The target is eukaryotic translation initiation factor 4 gamma 3-like.

Target sequence: MADSSSFRVDTAVIKQRVPILLKYLDSDTEKELQALYALQASIVKLDQPPNLLRMFFDCLYDEEVISEDAFYKWESSKDPAEQNGKGVALKSVTAFFTWLREAEEESEDN

Starting minibinder: EISEPAKQVIKLFKENRGDKKVKKILKSSSSEEELKYKLLQYTEDMLIKFSEDDDDGDDDISDRFFRLALIALFFLFIFPN

Structure prediction before any mutation:
Amino acid sequence: MADSSSFRVDTAVIKQRVPILLKYLDSDTEKELQALYALQASIVKLDQPPNLLRMFFDCLYDEEVISEDAFYKWESSKDPAEQNGKGVALKSVTAFFTWLREAEEESEDN
Amino acid sequence: EISEPAKQVIKLFKENRGDKKVKKILKSSSSEEELKYKLLQYTEDMLIKFSEDDDDGDDDISDRFFRLALIALFFLFIFPN
Repeated sequence: MADSSSFRVDTAVIKQRVPILLKYLDSDTEKELQALYALQASIVKLDQPPNLLRMFFDCLYDEEVISEDAFYKWESSKDPAEQNGKGVALKSVTAFFTWLREAEEESEDN
Repeated sequence: EISEPAKQVIKLFKENRGDKKVKKILKSSSSEEELKYKLLQYTEDMLIKFSEDDDDGDDDISDRFFRLALIALFFLFIFPN
């Protein structure tokens, strides 16, 4: 009975909607950051299910909906209006950012 | 029966002046799958319209609707278990 922790990301639906997401975001880092803040708020409303935010980050990165710059800006942001749930969110995606930094370093070494 | 992510979307729209549109979508939907599809279309239409309307001059209201649409959209990407 772990229903509050049983959510999954529908990657097929996300893939179908990538063109509309890209049209809204227009490769604009600030709009991408606003999308990450909205995602943060969505996770809080579902009572912070484990792994859900990371699943979204993985998918949004893989589909190139959200840029590395936007992810890093979200990670470091101190915007007081967007701190609700940020501590839990940061901990839930620590592995994502570790992976992202390691991938960048490997590319530079080659 | 309506999944929790879809209930959150309905609640968000009812709280933000979308009650008439949500009632229309609920009445016209014969299944949970159809309900989610119509909510998704409405959310995407809202997102695109507000992102393309830069000449409004009322940025605070536009930002709130953009945030609302994004939150709703993310709920619609979630599978309930």

Nothing here is measured in a lab: the structures are predicted, and each effect is judged from the modelled interface.

## Variant 1

The binder swaps are phenylalanine 74 to threonine and isoleucine 78 to valine. Phe74 touches target Ala38, Leu39 and Phe56; Ile78 touches target Phe7, Leu52 and Phe56. Predicted affinity is lower, so the starting design remains the parent. Val78 keeps its partners, while Thr74 trades target Ala38 for Ser42. Smaller side chains probably fill this hydrophobic surface less well.

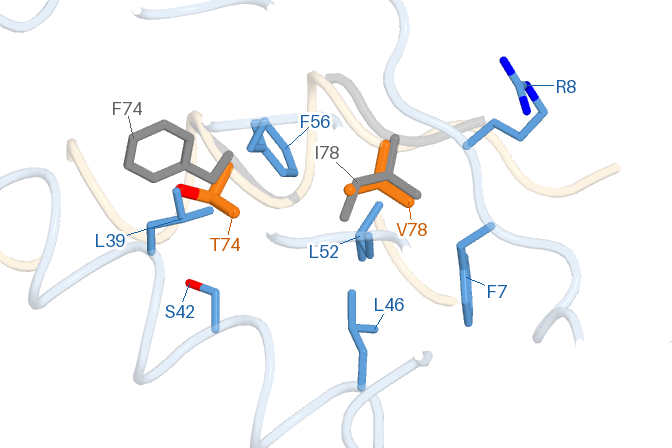
Phenylalanine 74 to threonine and isoleucine 78 to valine, old side chains gray and new orange, with target Phe7, Leu39, Leu52 and Phe56 in blue. Throughout, dashed lines are the polar contacts of just the one model drawn; the discussion ignores those that don't recur across predictions.

## Variant 2

Serine 51, beside target Tyr24, goes to isoleucine, and phenylalanine 65, without a steady partner, to tyrosine. The variant scores level with the parent and is set aside. Ile51 additionally reaches target Lys23, to no evident benefit; Tyr65 stays unengaged.

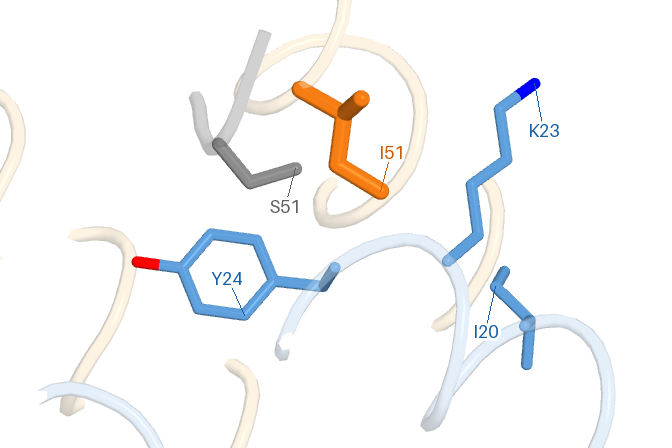
Serine 51 to isoleucine, with target Ile20, Lys23 and Tyr24.

## Variant 3

Leucine 12, grazing target Lys45, changes to arginine, and leucine 40, against target Arg17, to tyrosine. This pair scores below the parent. Tyr40 keeps its neighbor, but Arg12 brings positive charge close to target Lys45, so repulsion may contribute.

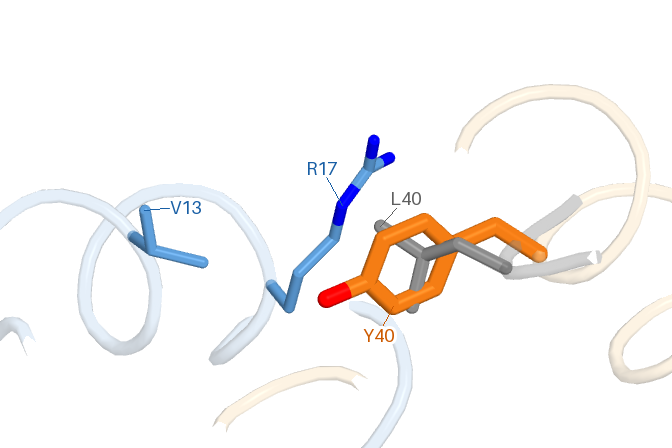
Leucine 40 to tyrosine, with target Val13 and Arg17.

## Variant 4

The swaps are arginine 67 to tyrosine and isoleucine 78 to lysine. Arg67 touches target Ala38, hydrogen-bonds to Gln34 and forms a salt bridge with Glu82; Ile78 occupies the target's hydrophobic patch around Leu52. Predicted affinity is far lower, and the binder cannot be placed reliably. Burying lysine's charge is a plausible cause, though Arg67's bonds are removed too.

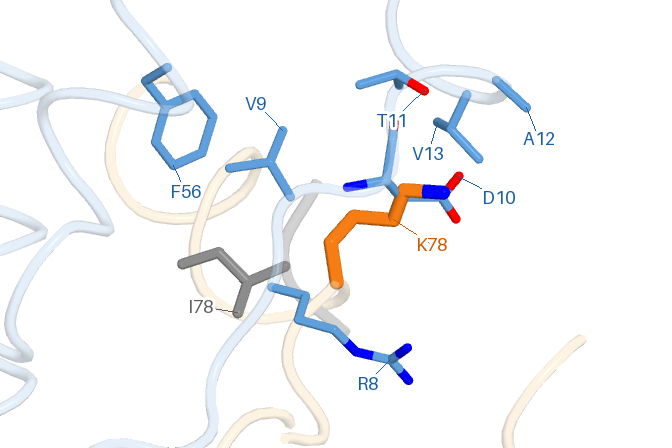
Isoleucine 78 to lysine, overlaid on the parent's pose, with target Arg8, Val9, Val13 and Phe56.

## Variant 5

Glutamine 41, only brushing target Arg17, goes to aspartate, and phenylalanine 79 to valine. Phe79 touches target Arg8 and Asp10 and pairs with Arg8 backbone to backbone. The variant scores above the parent and replaces it. Asp41 forms a salt bridge with target Arg17, and binder Lys36 gains one with Asp10. Val79 preserves the old contacts and suits a strand. Either swap could explain the gain.

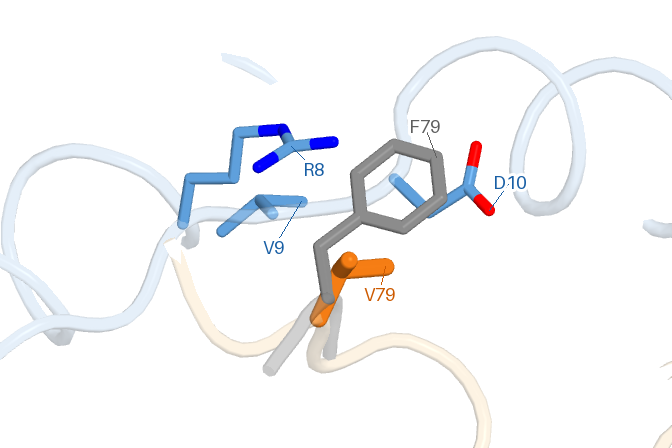
Phenylalanine 79 to valine, with target Arg8, Val9 and Asp10.

## Variant 6

In the binder's fourth helix, leucine 70 goes to threonine and phenylalanine 74 to lysine. Leu70 meets target Gln34, Ala35 and Ala38; Phe74 now spans target Ala35, Ala38, Leu39, Phe56 and Leu60. The result scores far below the parent, with no dependable binding arrangement. This nonpolar pocket probably offers nothing to offset lysine's charge, and threonine further reduces the hydrophobic surface.

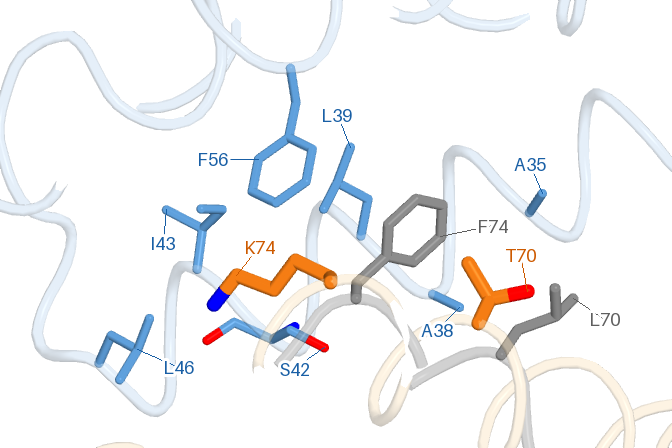
Phenylalanine 74 to lysine and leucine 70 to threonine, with target Ala35, Ala38, Leu39 and Phe56.

## Variant 7

Arginine 67, bonded to target Gln34 and Glu82, changes to glutamine. Isoleucine 78, among target Phe7, Leu46, Leu52 and Phe56, changes to threonine. Predicted affinity is essentially unchanged, and the parent stays. Gln67 retains only target Ala38, and Thr78 only Phe7 and Leu52. Arg67's bonds therefore look dispensable, and position 78 apparently tolerates a small, uncharged residue.

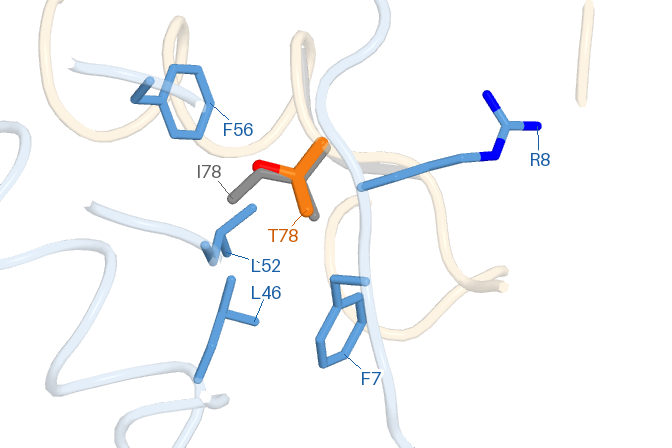
Isoleucine 78 to threonine, with target Phe7, Leu46, Leu52 and Phe56.

## Variant 8

This variant takes glutamate 52 to arginine, phenylalanine 74 to glutamine and valine 79 to glycine. Glu52 skims target Tyr24, Phe74 fills its pocket, and Val79 lies along target Arg8 and Asp10. Predicted affinity is much lower. Arg52 finds no steady partner. Gln74 hydrogen-bonds to the target backbone at Ala35 and Leu39 but loses Phe56 and Leu60, while Gly79 keeps only its backbone pairing. Lost hydrophobic burial and a looser strand may both matter.

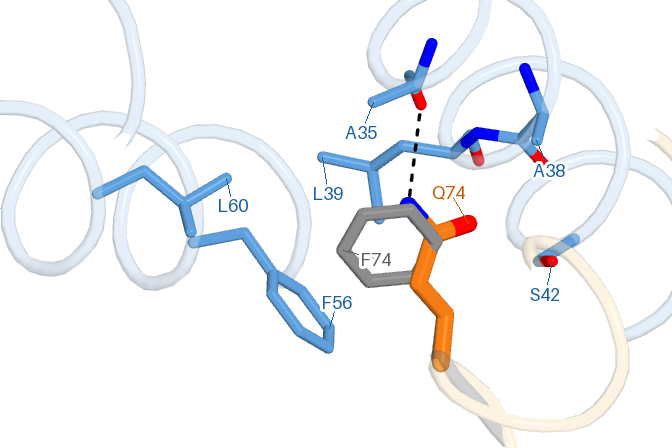
Phenylalanine 74 to glutamine, with target Ala35, Leu39, Phe56 and Leu60.

## Variant 9

Two swaps add hydroxyls: phenylalanine 74 to tyrosine, in the pocket by target Phe56, and phenylalanine 75 to tyrosine, against target Ser42, Lys45 and Leu46. The variant scores below the parent. Tyr74 hydrogen-bonds to the backbone of target Ala35 but loses Leu60, and Tyr75 loses Lys45. The new bond may not repay the cost of burying a polar group.

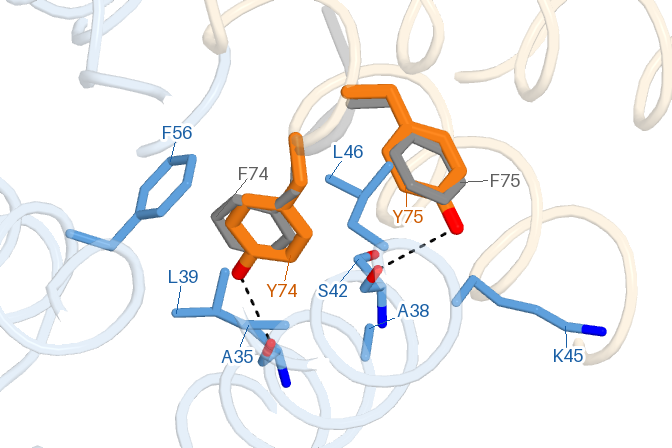
Phenylalanines 74 and 75 to tyrosine, with target Ala35, Ser42, Lys45, Leu46 and Phe56.

## Variant 10

Glutamate 44, which touches target Ile20 and forms a salt bridge with Arg17, goes to aspartate. Arginine 67, bonded to target Gln34 and Glu82, goes to tyrosine. Predicted affinity comes out lower. The shorter Asp44 keeps its bridge but loses target Ile20, and binder Asp41's bridge disappears. Tyr67 bonds to the backbone of target Tyr37 instead. Since variant 7 manages without Arg67's bonds, tyrosine's bulk or aspartate's shorter reach seems the likelier cause.

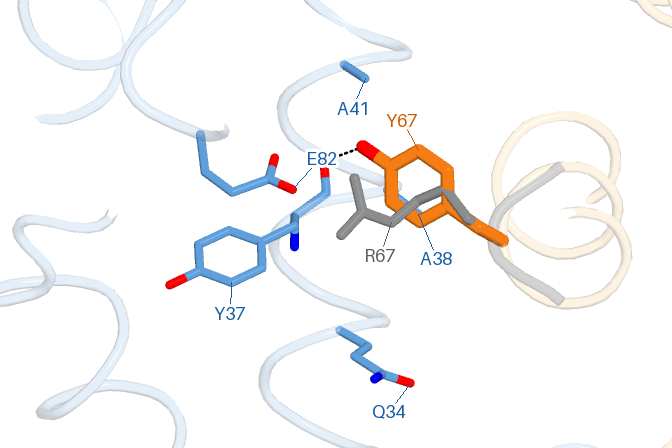
Arginine 67 to tyrosine, with target Gln34, Tyr37, Ala38 and Glu82.

## Variant 11

Phenylalanine 75, against target Ser42, Lys45 and Leu46, changes to tyrosine, and asparagine 81 to glutamine. Asn81 touches target Ser6, Phe7 and Arg8, with backbone and side-chain hydrogen bonds to Ser6. The pair scores below the parent. Gln81 loses the side-chain bond, while Tyr75 keeps its neighbors. Both variants containing Tyr75 fall short, hinting that its hydroxyl is unwelcome, though it is never tested alone.

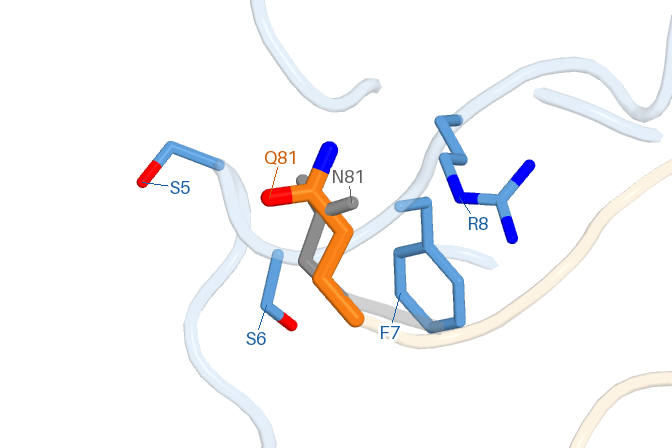
Asparagine 81 to glutamine, with target Ser6, Phe7 and Arg8.

## Variant 12

The swaps are phenylalanine 75 to leucine, by target Ser42, Lys45 and Leu46, and asparagine 81 to leucine, at target Ser6. Predicted affinity is higher, making this the parent. Leu75 keeps target Ser42 and Leu46, and binder Pro5 now reaches Leu46 too. Leu81 retains only the backbone bond, and Asp41's salt bridge is lost. A compact, nonpolar residue may fit position 75 better, although the contacts do not clearly explain the gain.

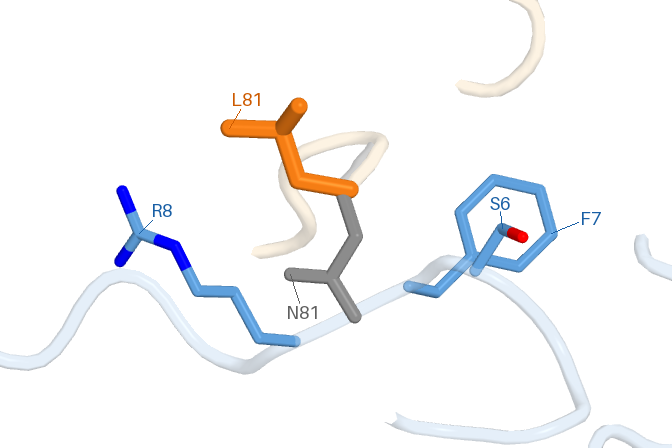
Asparagine 81 to leucine, with target Ser6, Phe7 and Arg8.

## Variant 13

Here isoleucine 48 goes to histidine, phenylalanine 77 to glutamate and leucine 81 to tryptophan. Ile48 touches target Tyr24, Phe77 sits among target Val13, Ile14, Arg17 and Phe56, and Leu81 pairs with target Ser6. The variant scores below the parent. His48 makes a backbone hydrogen bond with target Tyr24, and Trp81 reaches Arg8. Glu77 keeps the old neighbors, but its charge probably suits their largely hydrophobic surface poorly.

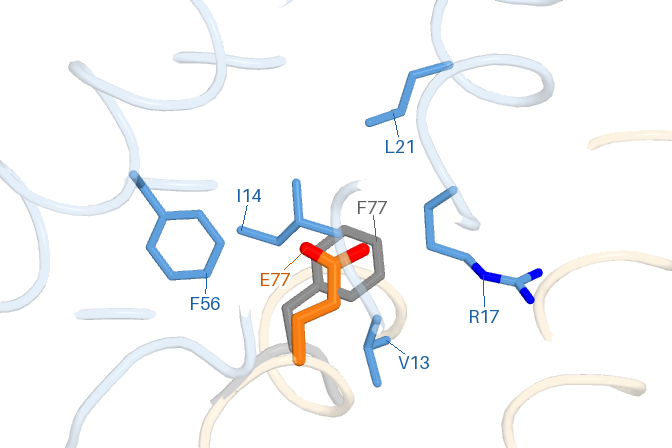
Phenylalanine 77 to glutamate, with target Val13, Ile14, Arg17 and Phe56.

## Variant 14

Leucine 47, grazing target Ile20, changes to methionine; serine 51, by target Tyr24, to isoleucine; and leucine 81, paired with target Ser6, to asparagine. Predicted affinity is higher, and all three swaps carry forward. Met47 contacts target Ile20 and Tyr24, Ile51 adds Lys23, and binder Phe50 joins in at Tyr24. Asn81 restores the side-chain bond to target Ser6. Ile51 brings no evident gain in variant 2, so Met47, Asn81 or the combination is probably responsible.

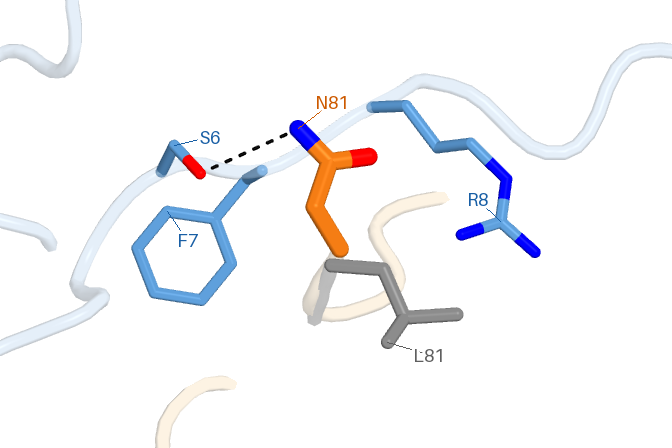
Leucine 81 to asparagine, with target Ser6, Phe7 and Arg8.

## Variant 15

Tyrosine 37, without a steady partner, goes to glutamate, and isoleucine 71, against target Ala38, Ala41 and Lys45, to glycine. The variant scores about even with the parent and is not kept. Glu37 remains unengaged, and Gly71 keeps only the backbone hydrogen bond with target Ser42, suggesting that the isoleucine side chain contributes little.

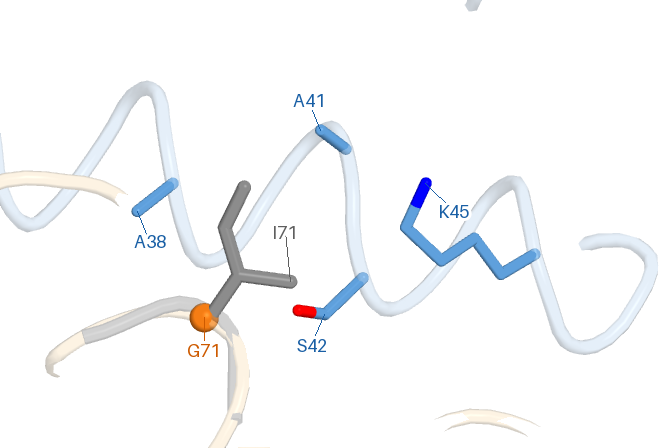
Isoleucine 71 to glycine, with target Ala38, Ala41, Ser42 and Lys45.

## Variant 16

Glutamate 4, touching target Leu46, changes to leucine, and lysine 36, in a salt bridge with target Asp10, to methionine. Predicted affinity is lower. Leu4 keeps the same neighbor, whereas Met36 has no steady partner, making the missing bridge the likelier cause.

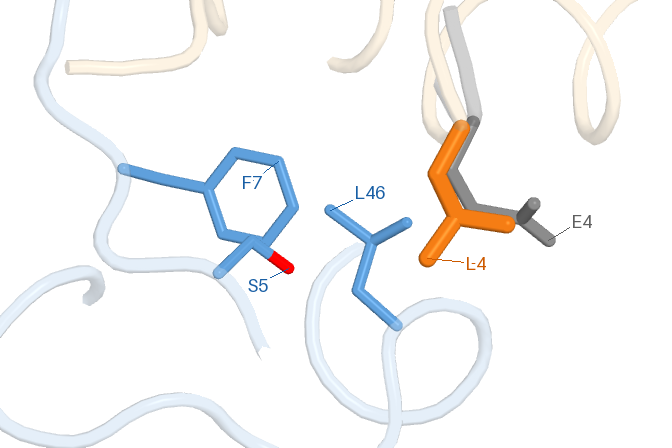
Glutamate 4 to leucine, with target Ser5, Phe7 and Leu46.

## What the predictions favor

Variant 14 is the best design, with a confidently modelled interface and predicted affinity far above the start. It carries Asp41, Met47, Ile51, Leu75 and Val79, with the original Asn81 restored.

Final sequence: EISEPAKQVIKLFKENRGDKKVKKILKSSSSEEELKYKLLDYTEDMMIKFIEDDDDGDDDISDRFFRLALIALFLLFIVPN

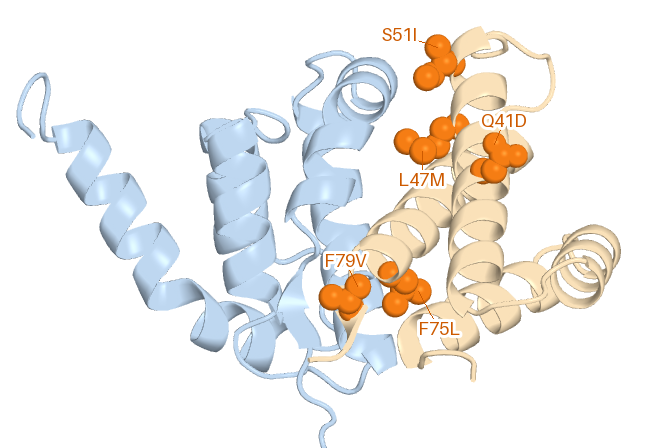
The final complex, with the target pale blue, the binder pale orange and side chains that differ from the start as orange spheres.

The predictions favor a hydrophobic core, with binder Phe74 in the pocket of target Leu39, Phe56 and Leu60, Phe77 against Val13 and Ile14, and Leu75 by Leu46. Binder Ile78, Val79 and Asn81 follow target residues 6 to 10, combining side-chain contact with backbone pairing. Around this core, the favored design has nonpolar Met47 and Ile51 at target Tyr24, an acid at binder position 44 facing Arg17, and a base at 36 facing Asp10. The side chains of binder Arg67 and Ile71 appear less important.

Because every variant combines swaps, individual effects remain inferences. The pattern argues against charge at binder positions 74, 77 and 78, smaller or more polar residues at 74, tyrosine at 75, glycine at 79 and positive charge near target Lys45.